# Design review of a nanobody against an FMN-binding domain protein

An isoleucine near the end of a helix stands out at this site on the target, an FMN-binding domain protein from Fusobacteriaceae. Side chains from the framework and every CDR loop of the starting nanobody gather around it. All structures and binding changes here are computed predictions, unconfirmed by measurement.

Target sequence: MRKIDKIRRLGVVLFICSGIFTGFYEMATVLPEFKGKGQGFSGEVSVKVSMSGDEIKNIMVTSHGDTPEIAQMAIDNIIPEIIITQSIEVDDIGGATYTSRGIKEAVGNAIEKSKLL

Starting nanobody: QVQLQESGGGLVQAGGSLKLSCTASGLTISDYTLGWFRQIARKKREFVASIIIIGDRTNYLDSVKGRFIISRDDAKNTLYLQMNSLKPEDTAVYYCAAVGLYTGSGGQEVLEYWGQGTQVTVSS

Folding the sequences together gives this model.
Amino acid sequence: MRKIDKIRRLGVVLFICSGIFTGFYEMATVLPEFKGKGQGFSGEVSVKVSMSGDEIKNIMVTSHGDTPEIAQMAIDNIIPEIIITQSIEVDDIGGATYTSRGIKEAVGNAIEKSKLL
Amino acid sequence: QVQLQESGGGLVQAGGSLKLSCTASGLTISDYTLGWFRQIARKKREFVASIIIIGDRTNYLDSVKGRFIISRDDAKNTLYLQMNSLKPEDTAVYYCAAVGLYTGSGGQEVLEYWGQGTQVTVSS
């Protein structure tokens, strides 16, 4: 669990007693999420991307149809690389090319949806 | 408890070199994508360099390519940034970061850890 998530949960508890402030805090802790889809090796890759403005804050792979070990290799490497570089223009992970492409396509799809709002 | 501690910052003349270090405790750096960032006053924190878990693939900010070299020593649990041919515009607070994934009962989440920063000042 990320340090930021722990802080947000604790902060919600601390502000429950103020209606106006509680409403503002709840808005401030909910990042917009965008769903995206891409084609993996054996099926569709689905993601949820959390955004703060134009910044990618989280990427969760919600489903895939690929071999678990190969998919996990792609997930463990390509998601942190996208986060640290803030770009989907990263190379595929060797040994997990199709899952890598599926993830990048899905994240790109989600980012495009964020631009329509 | 996780801690990233930068060192090696300081004052250097333009054209000079510095080597930054980031020593980790409470995590094993070979399990994380690692990076260096910098922040100039009143500006957003800027990506400088990264190195991934598999195959030691690196990425660089265009303005530092060929001048900066990211590396790691897994035995010392330490990330490095060799900064050569320094320019006044490289003046900033430099931060190291580690980014990885955690799989819990609620699914998969991104983990981010940050150092406290070290000042690099490049004089004309």

Numbering is sequential along each chain and follows no antibody scheme. That isoleucine is target Ile84, and Pro80 and Glu81 lie on the same helix. Each step makes a substitution in the parent, the best design so far.

1. G35D puts aspartate in place of a CDR1 glycine that grazes target Ile84. The substitution leaves the binder's predicted hold far looser than the parent's. The variant cannot be placed reliably on the target, so the cause is uncertain, but a charged side chain may fit poorly beside this hydrophobic residue.

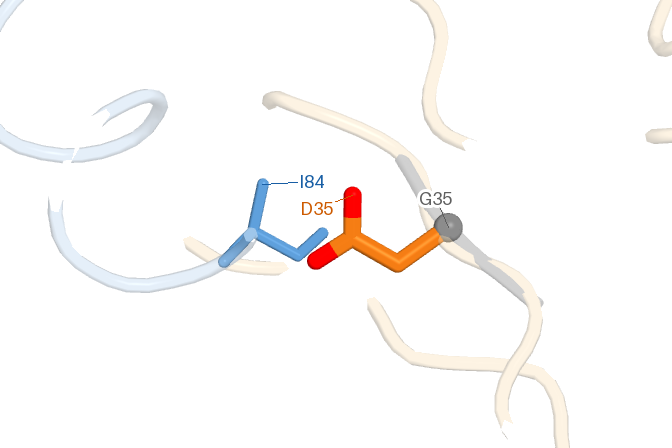
G35D is laid onto the parent's pose beside target Ile84, with old side chains gray, new ones orange and target residues blue in all close-ups. Dashes in these pictures mark polar contacts in a single prediction; the text follows the consensus of the predictions, so the two can differ.

2. I53T changes a CDR2 isoleucine in faint contact with target Asp76 and Asn77. The modelled complex is about as tight as the parent's, and the parent stays. Threonine still brushes Asn77, while binder Ile54 loses its backbone hydrogen bond to that residue, apparently at little cost.

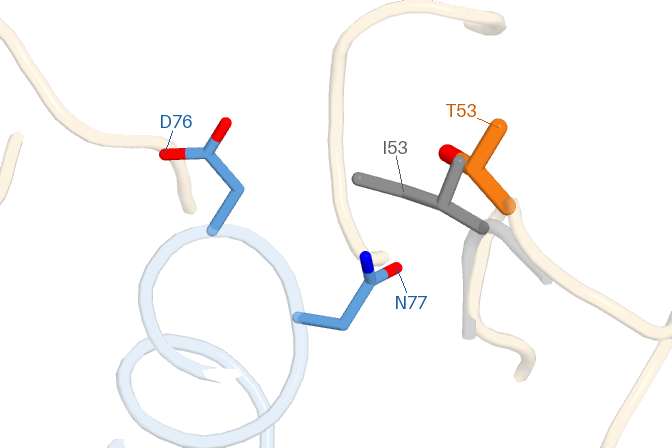
I53T is shown with target Asp76 and Asn77.

3. G100L replaces a CDR3 glycine that just reaches target Pro80. With this substitution, the binder is predicted to bind more loosely. Leucine makes no better contact with Pro80, the binder shifts, and its Val110 loses a backbone hydrogen bond to target Asn58. The added bulk may distort the loop.

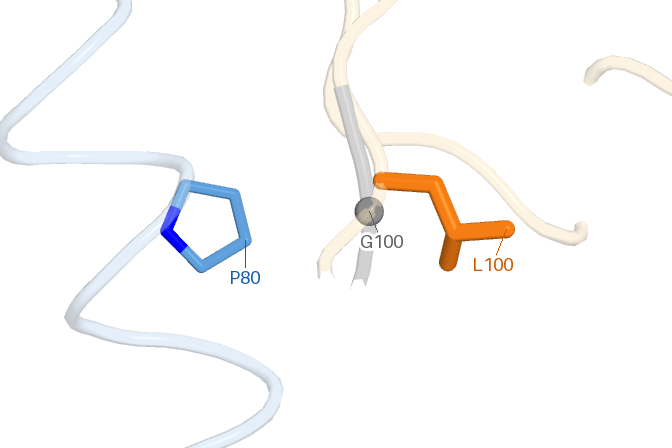
G100L is shown with target Pro80.

4. G100E puts glutamate at the same glycine near target Pro80. Binding is expected to decrease relative to the parent. Glutamate only skims Pro80, while binder Val99 loses its contact with target Ile83, binder Leu101 comes off Pro80, and binder Ile54 loses its hydrogen bond. Both results suggest that the loop needs glycine's small size or flexibility here.

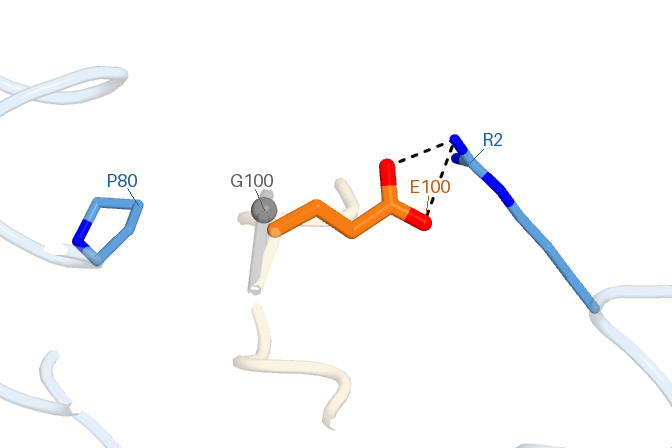
G100E is shown with target Arg2 and Pro80.

5. Q108E alters a CDR3 glutamine lying loosely against target Ile59, Met60, Val61, Gln72, Ile75 and Ile79. The binder bearing it is predicted to underperform the parent. Glutamate gains a hydrogen bond to Gln72 but sits close to target Asp76, and repulsion between the acids may outweigh that gain.

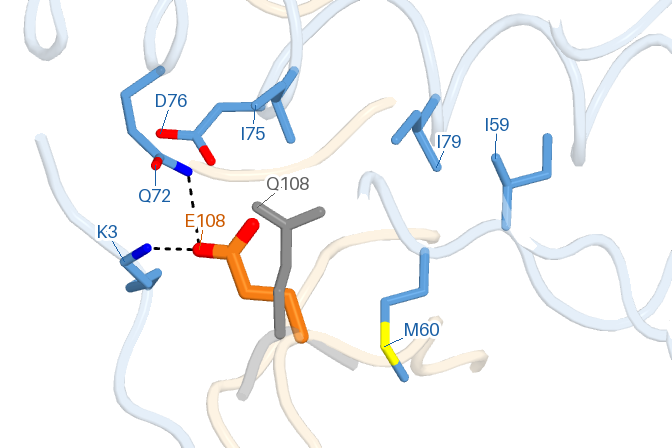
Q108E is shown among target residues including Ile59, Met60, Gln72 and Asp76.

6. I52G removes a CDR2 side chain that rests against target Glu81. By prediction, this enhances recognition of the target, and the variant becomes the parent. Glycine makes no lasting contact, and binder Ile54 loses its packing with target Met73 and its hydrogen bond to Asn77. Binder Arg57, however, now lies against target Ile93, so the freed space may let that arginine settle better.

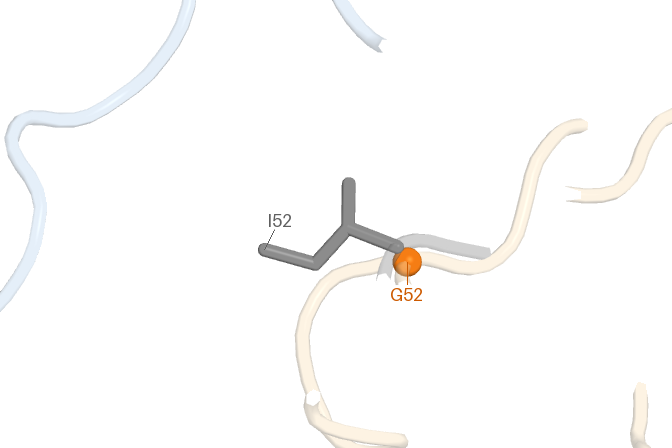
I52G is shown with the old binder laid onto the new pose and no target residue near enough to draw.

7. Q108L returns to the CDR3 glutamine, which in the new parent makes a backbone hydrogen bond to target Asn58. The substitution loosens the binder's computed hold. The pose moves, the bond disappears, and leucine only brushes target Ile59, Met60, Gln72 and Ile75. It probably packs too lightly on this largely nonpolar patch to repay the loss.

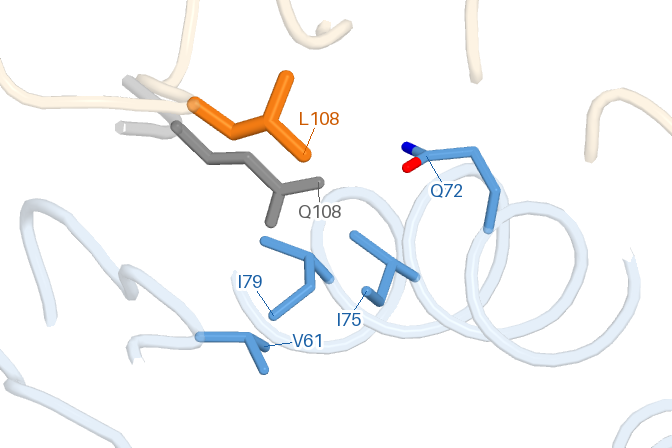
Q108L is shown with target Val61, Gln72, Ile75 and Ile79.

8. R57E reverses a charge in CDR2. The arginine forms a salt bridge with target Glu81, hydrogen-bonds to the backbone of Asp91 and Asp92, and leans on Asp91 and Ile93. The complex is predicted to be far weaker than the parent's. No dependable pose emerges, but glutamate cannot donate those hydrogen bonds and would probably be repelled by this acidic patch.

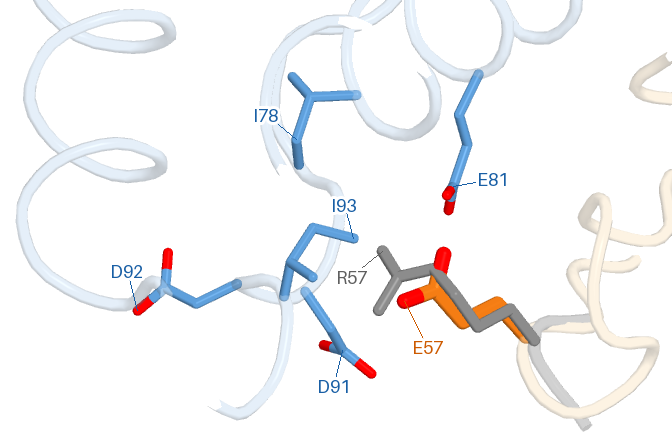
R57E is laid onto the parent's pose with target Ile78, Glu81, Asp91, Asp92 and Ile93.

9. I54Y enlarges a CDR2 residue that now only grazes target Asn77. With tyrosine in place, the binder is expected to bind more loosely. The ring makes the same marginal contact, so the contacts do not explain the decline.

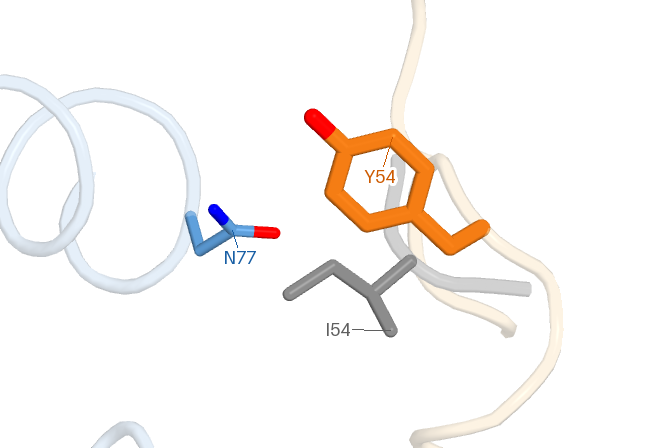
I54Y is shown with target Asn77.

10. E109W puts tryptophan in place of a CDR3 glutamate that scarcely meets target Asn58. Binding is expected to increase, and the substitution is carried forward. Tryptophan lies against target Asp76, Ile79 and Pro80, and its backbone hydrogen-bonds to that of Ile59. As the pose shifts, binder Lys44 gains a salt bridge with target Asp54, and binder Phe47 and Asn59 pack against target Ile84 and Glu81, respectively. Binder Leu101 leaves target Ile75, Ile79 and Pro80. The broad ring probably covers this helix face better than that leucine does, and removing a negative charge may also help.

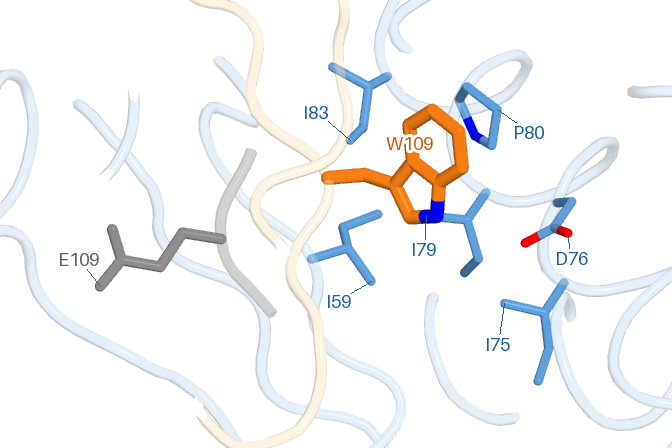
E109W is shown with target Ile59, Ile75, Asp76, Ile79, Pro80 and Ile83, the old binder laid onto the new pose.

11. Y32E replaces a CDR1 tyrosine that has no stable contact with the target. The variant is predicted to fall far short of the parent. Glutamate makes no stable contact either, yet the pose changes. Direct contacts offer no explanation, though the tyrosine may support the shape of the binding loops.

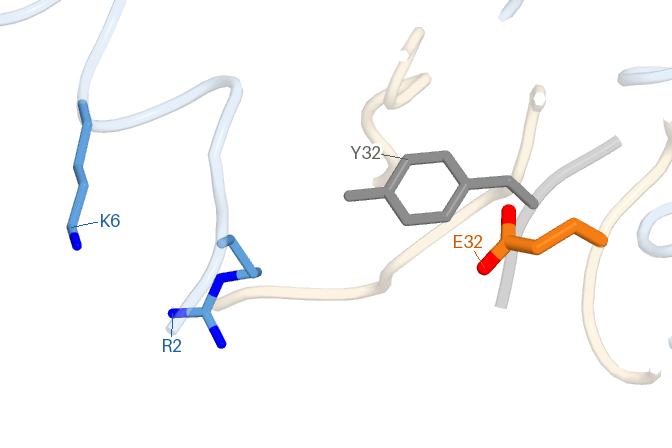
Y32E is shown with target Arg2 and Lys6.

12. D31S changes the neighbouring CDR1 aspartate, also without a lasting target contact. As modelled, recognition is about the same, and the parent is retained. Serine stays off the target while the binder repositions. Its Ile54 and Leu111 gain packing on target Asn77 and Ile84, respectively, but the Lys44 salt bridge, the Asn59 packing and a backbone hydrogen bond between Leu111 and target Lys57 are lost. These changes may roughly cancel.

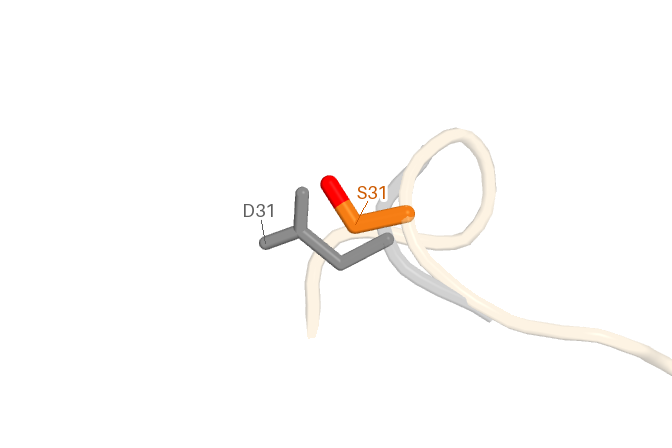
D31S is shown with the old binder laid onto the new pose and no target residue within drawing range.

13. L111T shortens a CDR3 leucine that packs against target Ile83 and pairs its backbone with that of Lys57. The substitution leaves the predicted hold about as it was and is not kept. Threonine loses both contacts, and the shifted binder gives up the Lys44 salt bridge and some packing by Phe47 and Asn59. In apparent compensation, binder Leu101 reaches target Ile75, while binder Val110 hydrogen-bonds to target Asn58 and covers Ile83.

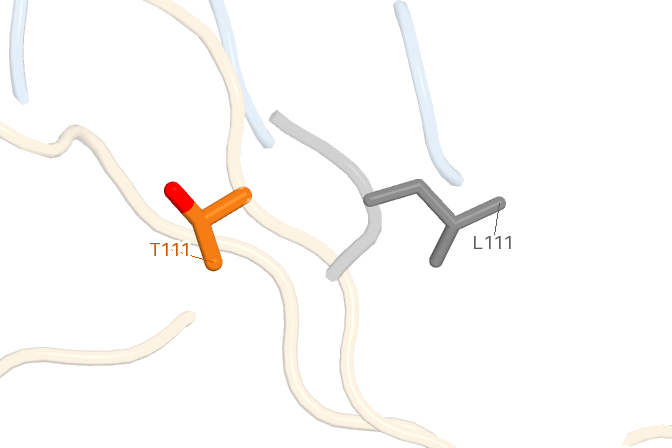
L111T is shown with the old binder laid onto the new pose and no target residue close enough to include.

14. G107S adds a small polar side chain at a CDR3 glycine that skims target Met60 and Val61. The complex is computed to be tighter, and the variant becomes the parent. Serine only brushes Met60, so the contacts leave the gain unexplained. It may restrict the loop's flexibility in a useful way.

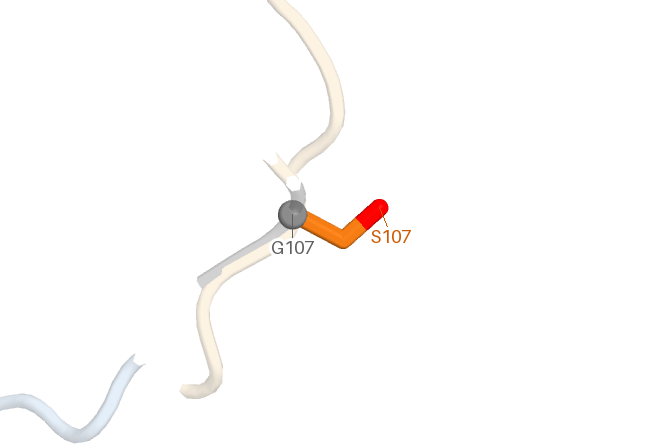
G107S is shown with no target residue near enough to draw.

15. L111S puts serine at the CDR3 leucine, which still contacts target Lys57 and Ile83. With this substitution, the binder is predicted to bind more loosely than the parent. Serine holds neither contact, and the pose moves. Binder Leu101 returns to target Ile75, Ile79 and Pro80, but binder Phe37, Asn59 and Gln108 lose packing on target Gln86, Glu81 and Met60, respectively. Threonine is tolerated in the previous parent despite also losing the leucine's contacts, so the difference may lie in how the rest of the interface resettles.

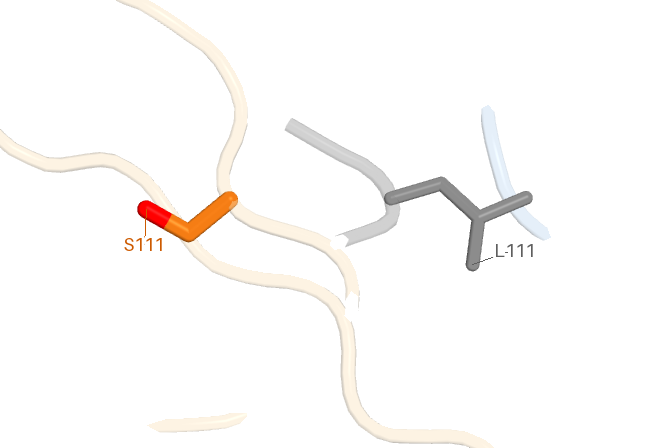
L111S is shown with the old binder laid onto the new pose and no target residue in drawing range.

The best design is the variant from step 14, which carries I52G, G107S and E109W. It is predicted to bind far better than the starting nanobody, and its interface is modelled with confidence.

Final nanobody: QVQLQESGGGLVQAGGSLKLSCTASGLTISDYTLGWFRQIARKKREFVASIGIIGDRTNYLDSVKGRFIISRDDAKNTLYLQMNSLKPEDTAVYYCAAVGLYTGSGSQWVLEYWGQGTQVTVSS

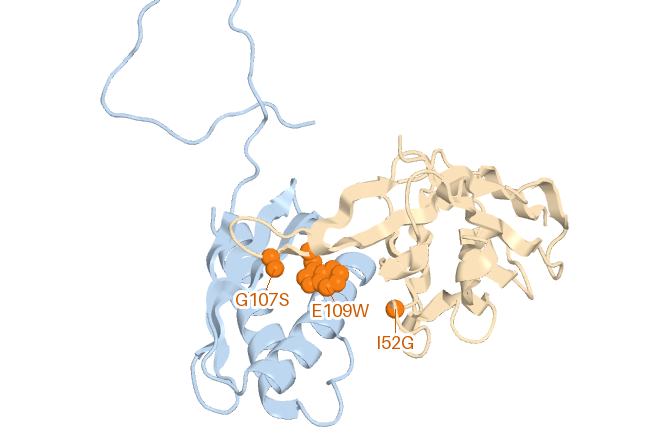
The whole final complex is shown with the target pale blue, the binder pale orange and the side chains that differ from the start as orange spheres.

For this target, the predictions favor a largely nonpolar cover over the helix face formed by Ile79, Pro80, Ile83 and Ile84. Binder Phe37, Phe47, Val99 and Leu111 supply it, along with the small Thr33 and Ser50 and a large aromatic ring at position 109. The target's acidic residues are best met by positive or hydrogen-bonding side chains, notably binder Arg57 at target Glu81, Asp91 and Asp92, joined by binder Asn59 at Glu81 and Lys44 at Asp54. CDR3 completes the interface by pairing its backbone with the target strand at Lys57 and Ile59.

Among the binder residues compared, the predictions also favor glycine at 35, 52 and 100, tyrosine at 32, isoleucine at 54, serine at 107 and glutamine at 108, although several hardly meet the target. They argue most strongly against acids at binder positions 32, 35 and 57, and also against glutamate or leucine at 100 and 108, tyrosine at 54 and serine at 111.